# Designing a minibinder for an Xre family regulator

The target is a DNA-binding transcriptional regulator of the Xre family, from the Pseudonocardiaceae.

Target sequence: MQIEWRLRKVMASRDIWSATELRELLMQRVGFEISLQSVSDLVKKQPVQVKMATLQALCTTLQCTPNELFGIDTPRDVSLVEPDDAKSRDET

Starting binder, a 93-residue miniprotein: GEKELKAAALKTFDEALKKIGAAGKKLVLKAKSKEEKLKVQNQVRDAASDVEDGIVLKMEKLLSPSMLQSLAKGLIARHRNFMRRFVRFAAQN

A model of the two together, with the target as the first chain:
Amino acid sequence: MQIEWRLRKVMASRDIWSATELRELLMQRVGFEISLQSVSDLVKKQPVQVKMATLQALCTTLQCTPNELFGIDTPRDVSLVEPDDAKSRDET
Amino acid sequence: GEKELKAAALKTFDEALKKIGAAGKKLVLKAKSKEEKLKVQNQVRDAASDVEDGIVLKMEKLLSPSMLQSLAKGLIARHRNFMRRFVRFAAQN
């Protein structure tokens, strides 16, 4: 099971197609300063780590939740997850 | 001057998008599934982004901040229109 980084999918759903545009929007909407190369890497590659500040800036800029930026490689049907949500809330 | 550099950069991007689009369309027509077509869309997006990023990084050294911003707006619009047309083509074929 691998975590999927879904930034490209979220960008496409908002009609955003380039790192250049995302970088501009990050500055305009949040005041988040980041190099074009760093944004390009976030768009094109799965990051080793993401700072919470960067994650917040992406979510605010793209009008999305963290849940939209992450996926799971394993196929899933609709299922009950209520016990796990209630239990794990305090662990994170 | 700066206007000529911006015009040349935009022309370079237009020419690259034409080549990327032509290659992408051929691959879409050969694709046998929705997943293969989606892979082609991602390849086309990444190729266009590589060219766009390269132009911006090169022109950062040559253009004033205001002219660079003007160029970036032109590149963004071209990329968006290109992808809209390409996604539509892939969906129809």

The site centers on a target loop running from Asp15 through Trp17 to Ser18. The surrounding helices supply positive charges (Arg8, Arg23, Lys44), negative charges (Glu21, Glu24), and the uncharged Thr20, Leu36 and Ser40. The binder meets this surface with its second and third helices.

All structures here are predictions, and effects on binding are computed from their interfaces, not measured. Each round mutates the incumbent, the best design so far, and is compared with it.

## Around the target's Arg8

Round 1, N42E on helix 2, is predicted to strengthen binding. The binder's Asn42 has no consistent partner, whereas glutamate forms a salt bridge with the target's Arg8. The binder's Arg45 also gains a hydrogen bond to the Arg8 backbone. A second acid beside the binder's Asp46 plausibly suits this positive patch. N42E joins the incumbent.

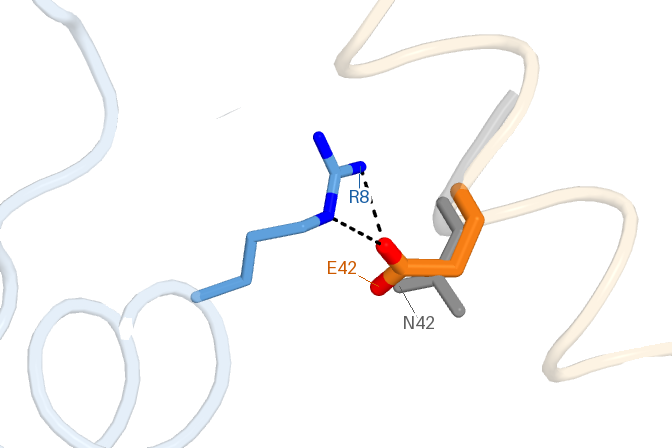
N42E beside the target's Arg8, with the old side chain in gray, the new one in orange and target residues in blue. These views use one predicted model apiece and draw its polar contacts as dashes; only those that persist from model to model count as bonds in the text.

In round 2, R45L leaves predicted binding about the same and is not kept. Leucine still rests against the target's Arg8 and Trp17, and it removes a positive charge close to Arg8. But arginine's hydrogen bonds to their backbones disappear, as does the salt bridge from the binder's Glu42. The gains and losses may cancel.

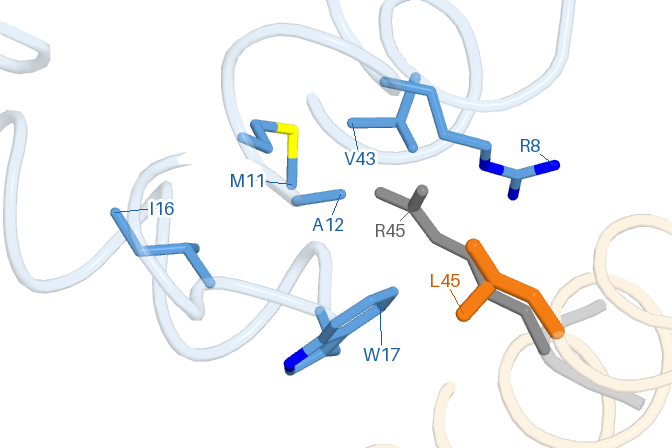
R45L among the target's Arg8, Met11, Ala12, Ile16, Trp17 and Val43.

## Along the two binding helices

Round 3 brings Q69Y on helix 3, with no appreciable change in predicted stability. Glutamine only grazes the target's Glu24, while tyrosine lies against it. An aromatic ring seems to gain little from this charged neighbor, and Gln69 stays.

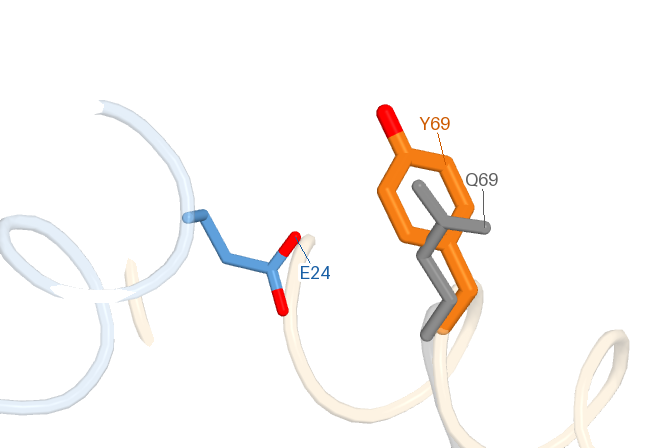
Q69Y next to the target's Glu24.

The E42Y/S49Y pair in round 4 is predicted to weaken binding. Tyr42 gives up the salt bridge to the target's Arg8. Tyr49, further along helix 2, reaches much more of the target than serine does, touching Arg8, Ser18, Ala19 and Val43 and hydrogen bonding to the Ser40 backbone. Meanwhile, the binder's Asp50 and Glu60 lose their salt bridges to Lys44 and Arg23. The extra contact apparently fails to cover these losses, though neither mutation can be singled out.

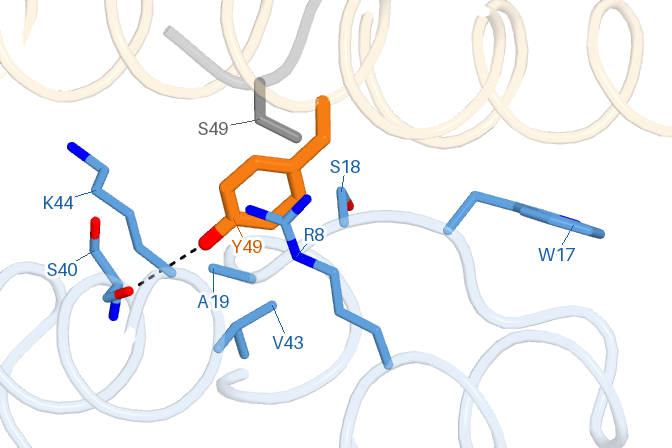
S49Y with the target's Arg8, Trp17, Ser18, Ala19, Ser40, Val43 and Lys44.

Round 5 reverses a charge with E42K, which is predicted to destabilize the complex. Where glutamate pairs with the target's Arg8, lysine sets one positive charge beside another. Taken with asparagine and tyrosine, this suggests that position 42 benefits from negative charge. Glu42 remains.

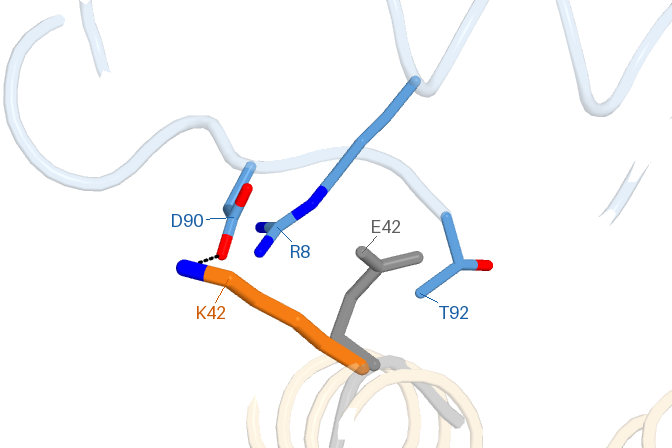
E42K with the target's Arg8, Asp90 and Thr92.

## The Trp17 loop and its surroundings

In round 6, D46E/R80Y is predicted to weaken binding greatly. On helix 2, the longer Glu46 keeps its salt bridge to the target's Arg8, but the binder's Glu42 and Arg45 lose interactions with that residue. On helix 3, Tyr80 retains contact with the target's Asp15 while giving up arginine's contact with Trp17 and salt bridge to Glu21. Either change could be responsible.

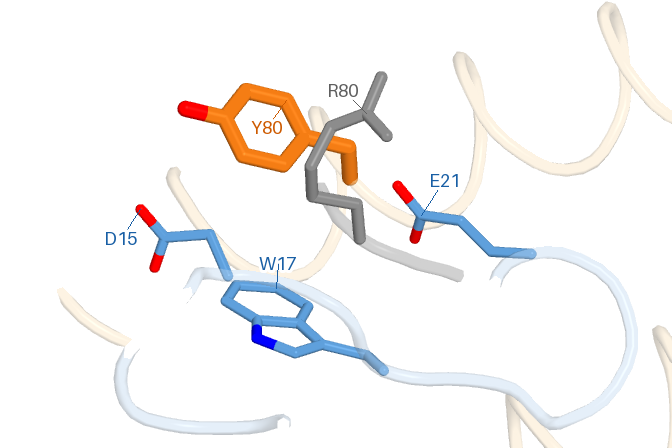
R80Y with the target's Asp15, Trp17 and Glu21.

Round 7 tests R80M alone, and the complex is predicted to be strongly destabilized. Methionine preserves contact with the target's Asp15 and Trp17 but cannot form the salt bridge to Glu21. Both replacements for Arg80 are uncharged, so its positive tip probably matters in this acidic neighborhood. The incumbent keeps arginine.

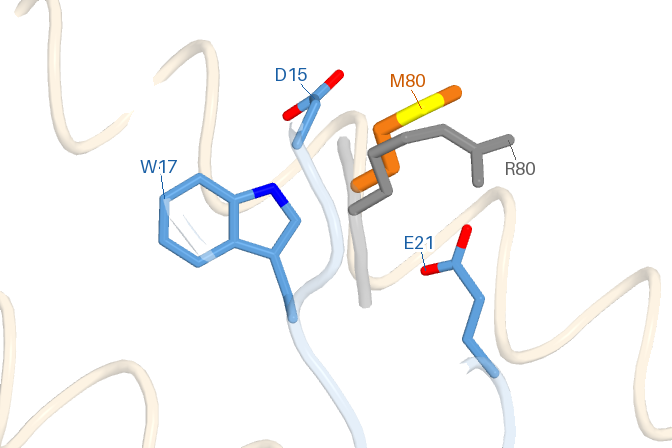
R80M beside the target's Asp15, Trp17 and Glu21.

S49A, in round 8, is predicted to weaken binding sharply. Serine only brushes the target's Trp17 and Lys44, and alanine settles against Ser18, so the local contacts hardly explain so large an effect. The cost may be indirect: the binder's Glu42 and Arg45 lose polar links to Arg8, and Glu52 loses its hydrogen bond to Thr20, although Asp53 gains bonds there.

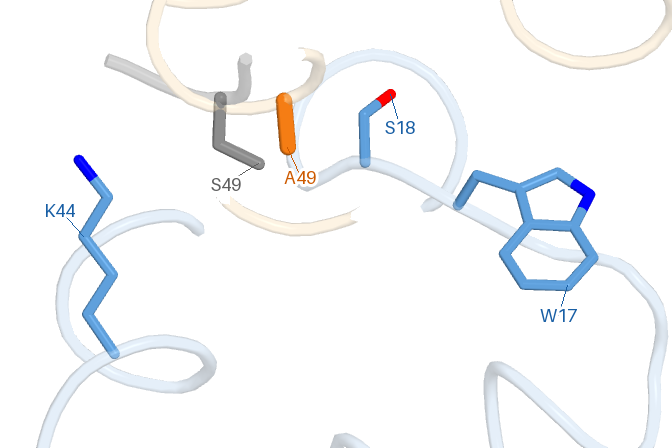
S49A near the target's Trp17, Ser18 and Lys44.

Round 9 combines D53L/I76K and is predicted to destabilize the complex severely. On helix 2, Leu53 touches the target's Leu36 but forfeits aspartate's hydrogen bond to Ser40 and salt bridge to Lys44. On helix 3, Lys76 gains a salt bridge to Glu21 and loses isoleucine's contact with Thr20. Putting a nonpolar group among polar partners is a plausible cost, but the lysine may contribute too.

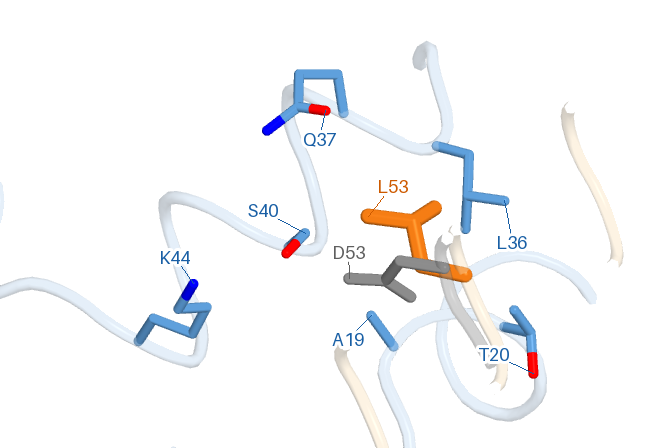
D53L among the target's Ala19, Thr20, Leu36, Gln37, Ser40 and Lys44.

For round 10, Q69R/H79T on helix 3 is predicted to weaken binding. Arg69 finds no lasting partner, despite the target's Glu24 nearby. His79 sits against the target's Trp17 and Ser18, which the shorter threonine scarcely reaches. Poorer coverage of the loop could explain the result, though the mutations are not tested separately.

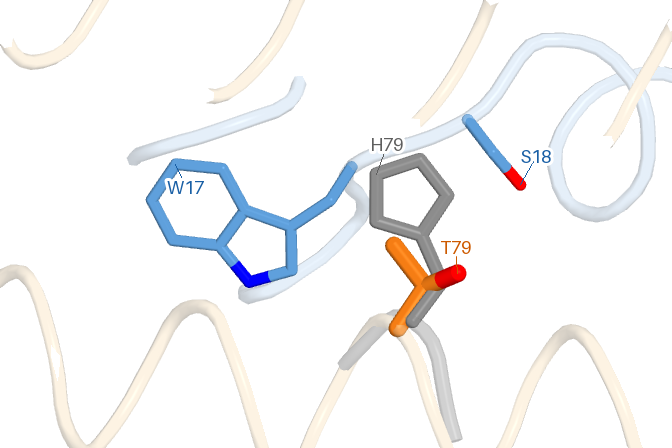
H79T beside the target's Trp17 and Ser18.

Round 11, S49K, is predicted to leave the complex much less stable. Lysine extends to the target's Ser18 and Val43, while the binder's Asp53 loses its salt bridge to Lys44 and Glu52 its hydrogen bond to Thr20. Size or charge alone cannot be the whole story at position 49, since alanine also fares poorly. Serine may best accommodate the surrounding polar interactions, and it stays.

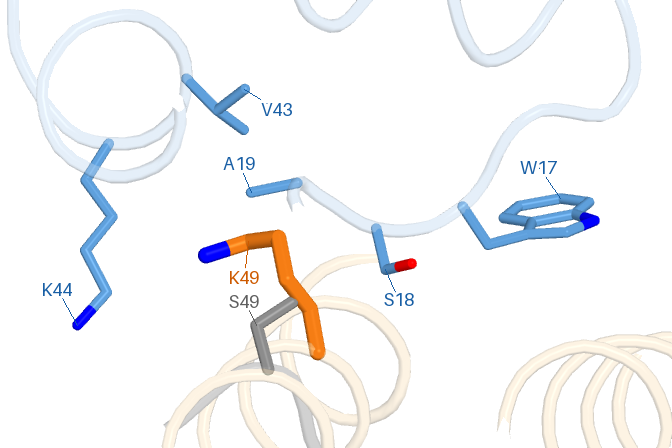
S49K with the target's Trp17, Ser18, Ala19, Val43 and Lys44.

## Thr20 and the neighboring surface

Round 12 makes D53G/L57M on helix 2, a pair predicted to weaken binding. Glycine has no side chain to maintain aspartate's bonds to the target's Ser40 and Lys44, and it generally favors helices less. Met57 merely trades a faint contact with Gln37 for one with Leu36. As in round 9, losing the acid at position 53 is a likely factor, though it is not isolated.

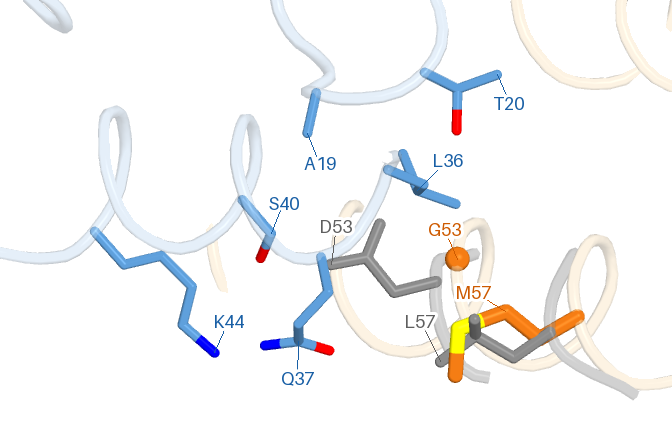
D53G/L57M with the target's Ala19, Thr20, Leu36, Gln37, Ser40 and Lys44.

In round 13, A72K on helix 3 is predicted to stabilize the complex. Alanine hardly reaches the target's Thr20. Lysine lies along Thr20 and Glu24 and forms a salt bridge with the latter, while the binder's Gln69 gains a hydrogen bond to Glu24 as well. These additions apparently outweigh the target's like-charged Arg23 nearby and a lost bond from the binder's Glu52 to Thr20. The incumbent now carries N42E/A72K.

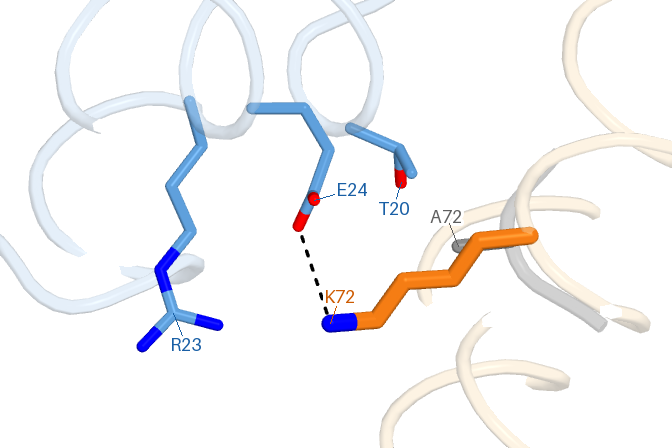
A72K with the target's Thr20, Arg23 and Glu24.

Round 14 returns to helix 2 with E52L, and predicted binding is essentially unchanged. Leucine keeps glutamate's contact with the target's Thr20 but drops the hydrogen bond to Ser18, and the binder's Asp53 loses its bond to Ser40. These bonds seem dispensable here, but the mutation offers no advantage and is set aside.

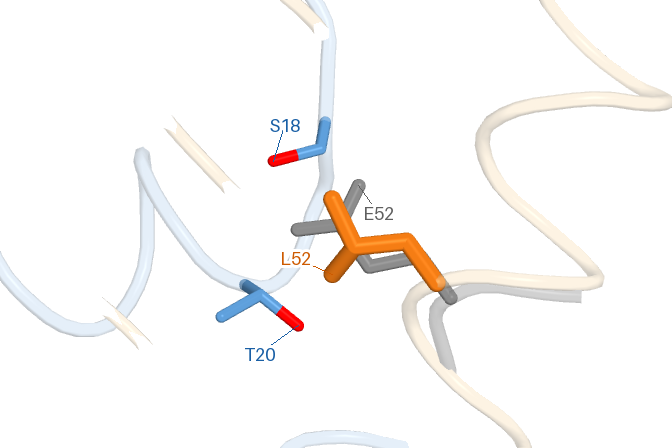
E52L beside the target's Ser18 and Thr20.

E52Q in round 15 is likewise predicted to be neutral. Glutamine preserves both the hydrogen bond to the target's Ser18 and the contact with Thr20. Elsewhere, the binder's Arg80 gains a salt bridge to Asp15, while Asp53 and Val87 lose their links to Ser40 and Trp17. Position 52 appears not to need a charge, and the incumbent stands.

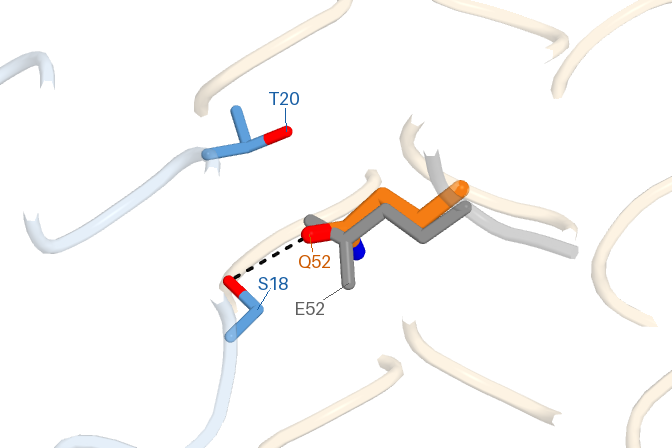
E52Q beside the target's Ser18 and Thr20.

Round 16 swaps the lengths of two neighboring acids, E52D/D53E, and is predicted to strengthen binding. The shorter Asp52 hydrogen bonds to the target's Thr20 instead of Ser18. The longer Glu53 gives up its own bond to Thr20, keeps Leu36 and Ser40, and forms a salt bridge with Lys44 that aspartate lacks in the current incumbent. The binder's His79 loses contact with Trp17. The pair seems to share out its partners better, and both mutations are carried forward, with the credit belonging to them jointly.

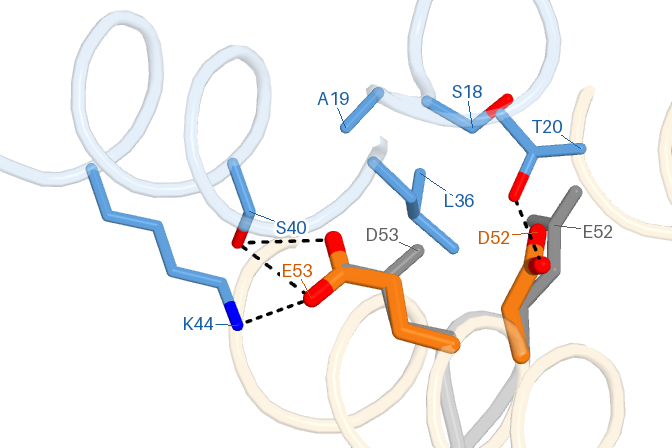
E52D/D53E among the target's Ser18, Ala19, Thr20, Leu36, Ser40 and Lys44.

## Near Lys44 and Asp15

In round 17, D50G/R84I makes little difference to predicted stability. Gly50 on helix 2 abandons a salt bridge to the target's Lys44. Ile84 on helix 3 still touches the target's Asp15 but can no longer pair with its charge, and the binder's Arg45 loses a bond to the Trp17 backbone. Glu53's own link to Lys44 may cushion the change. Neither mutation is kept.

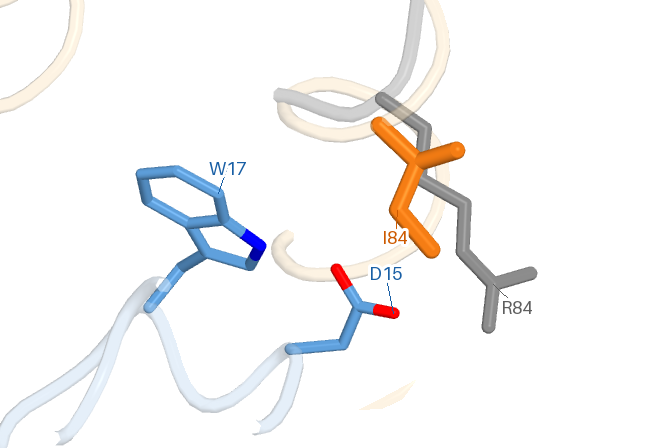
R84I with the target's Asp15 and Trp17.

## What this target wants

The best design is the round 16 incumbent, N42E/E52D/D53E/A72K. It is predicted to bind much more strongly than the starting design, and its interface is modeled with confidence.

Final sequence: GEKELKAAALKTFDEALKKIGAAGKKLVLKAKSKEEKLKVQEQVRDAASDVDEGIVLKMEKLLSPSMLQSLKKGLIARHRNFMRRFVRFAAQN

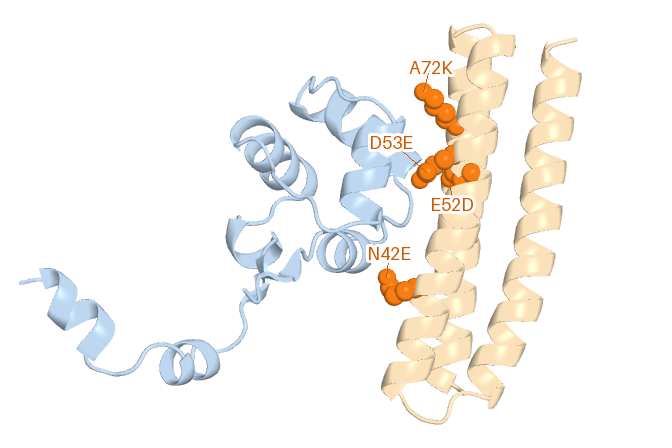
The final complex, with the target in pale blue, the binder in pale orange and side chains that differ from the start as orange spheres.

The predictions favor an acidic helix 2. The binder's Glu42 and Asp46 pair with the target's Arg8, and Glu53 reaches Ser40 and Lys44, alongside a short Asp52 bonded to Thr20. Serine is the preferred residue among those tried at position 49, despite its slight contact.

On helix 3, they favor long, positive side chains: Lys72 for the target's Glu24 and Arg80 for Glu21. Nonpolar contact fills out the interface, with the binder's Val56 against Leu36, Ile76 against Thr20, and Met83 and Val87 against Trp17, though these contacts are not tested individually.

Binder positions 45 and 52 appear tolerant, as does 69 toward tyrosine, and the salt bridges from 50 and 84 seem expendable. The predictions argue against placing a positive charge at 42, replacing Ser49 or removing the charge at 80. With less certainty, because the evidence comes from paired mutations, they also discourage losing the acid at 53 or shortening His79.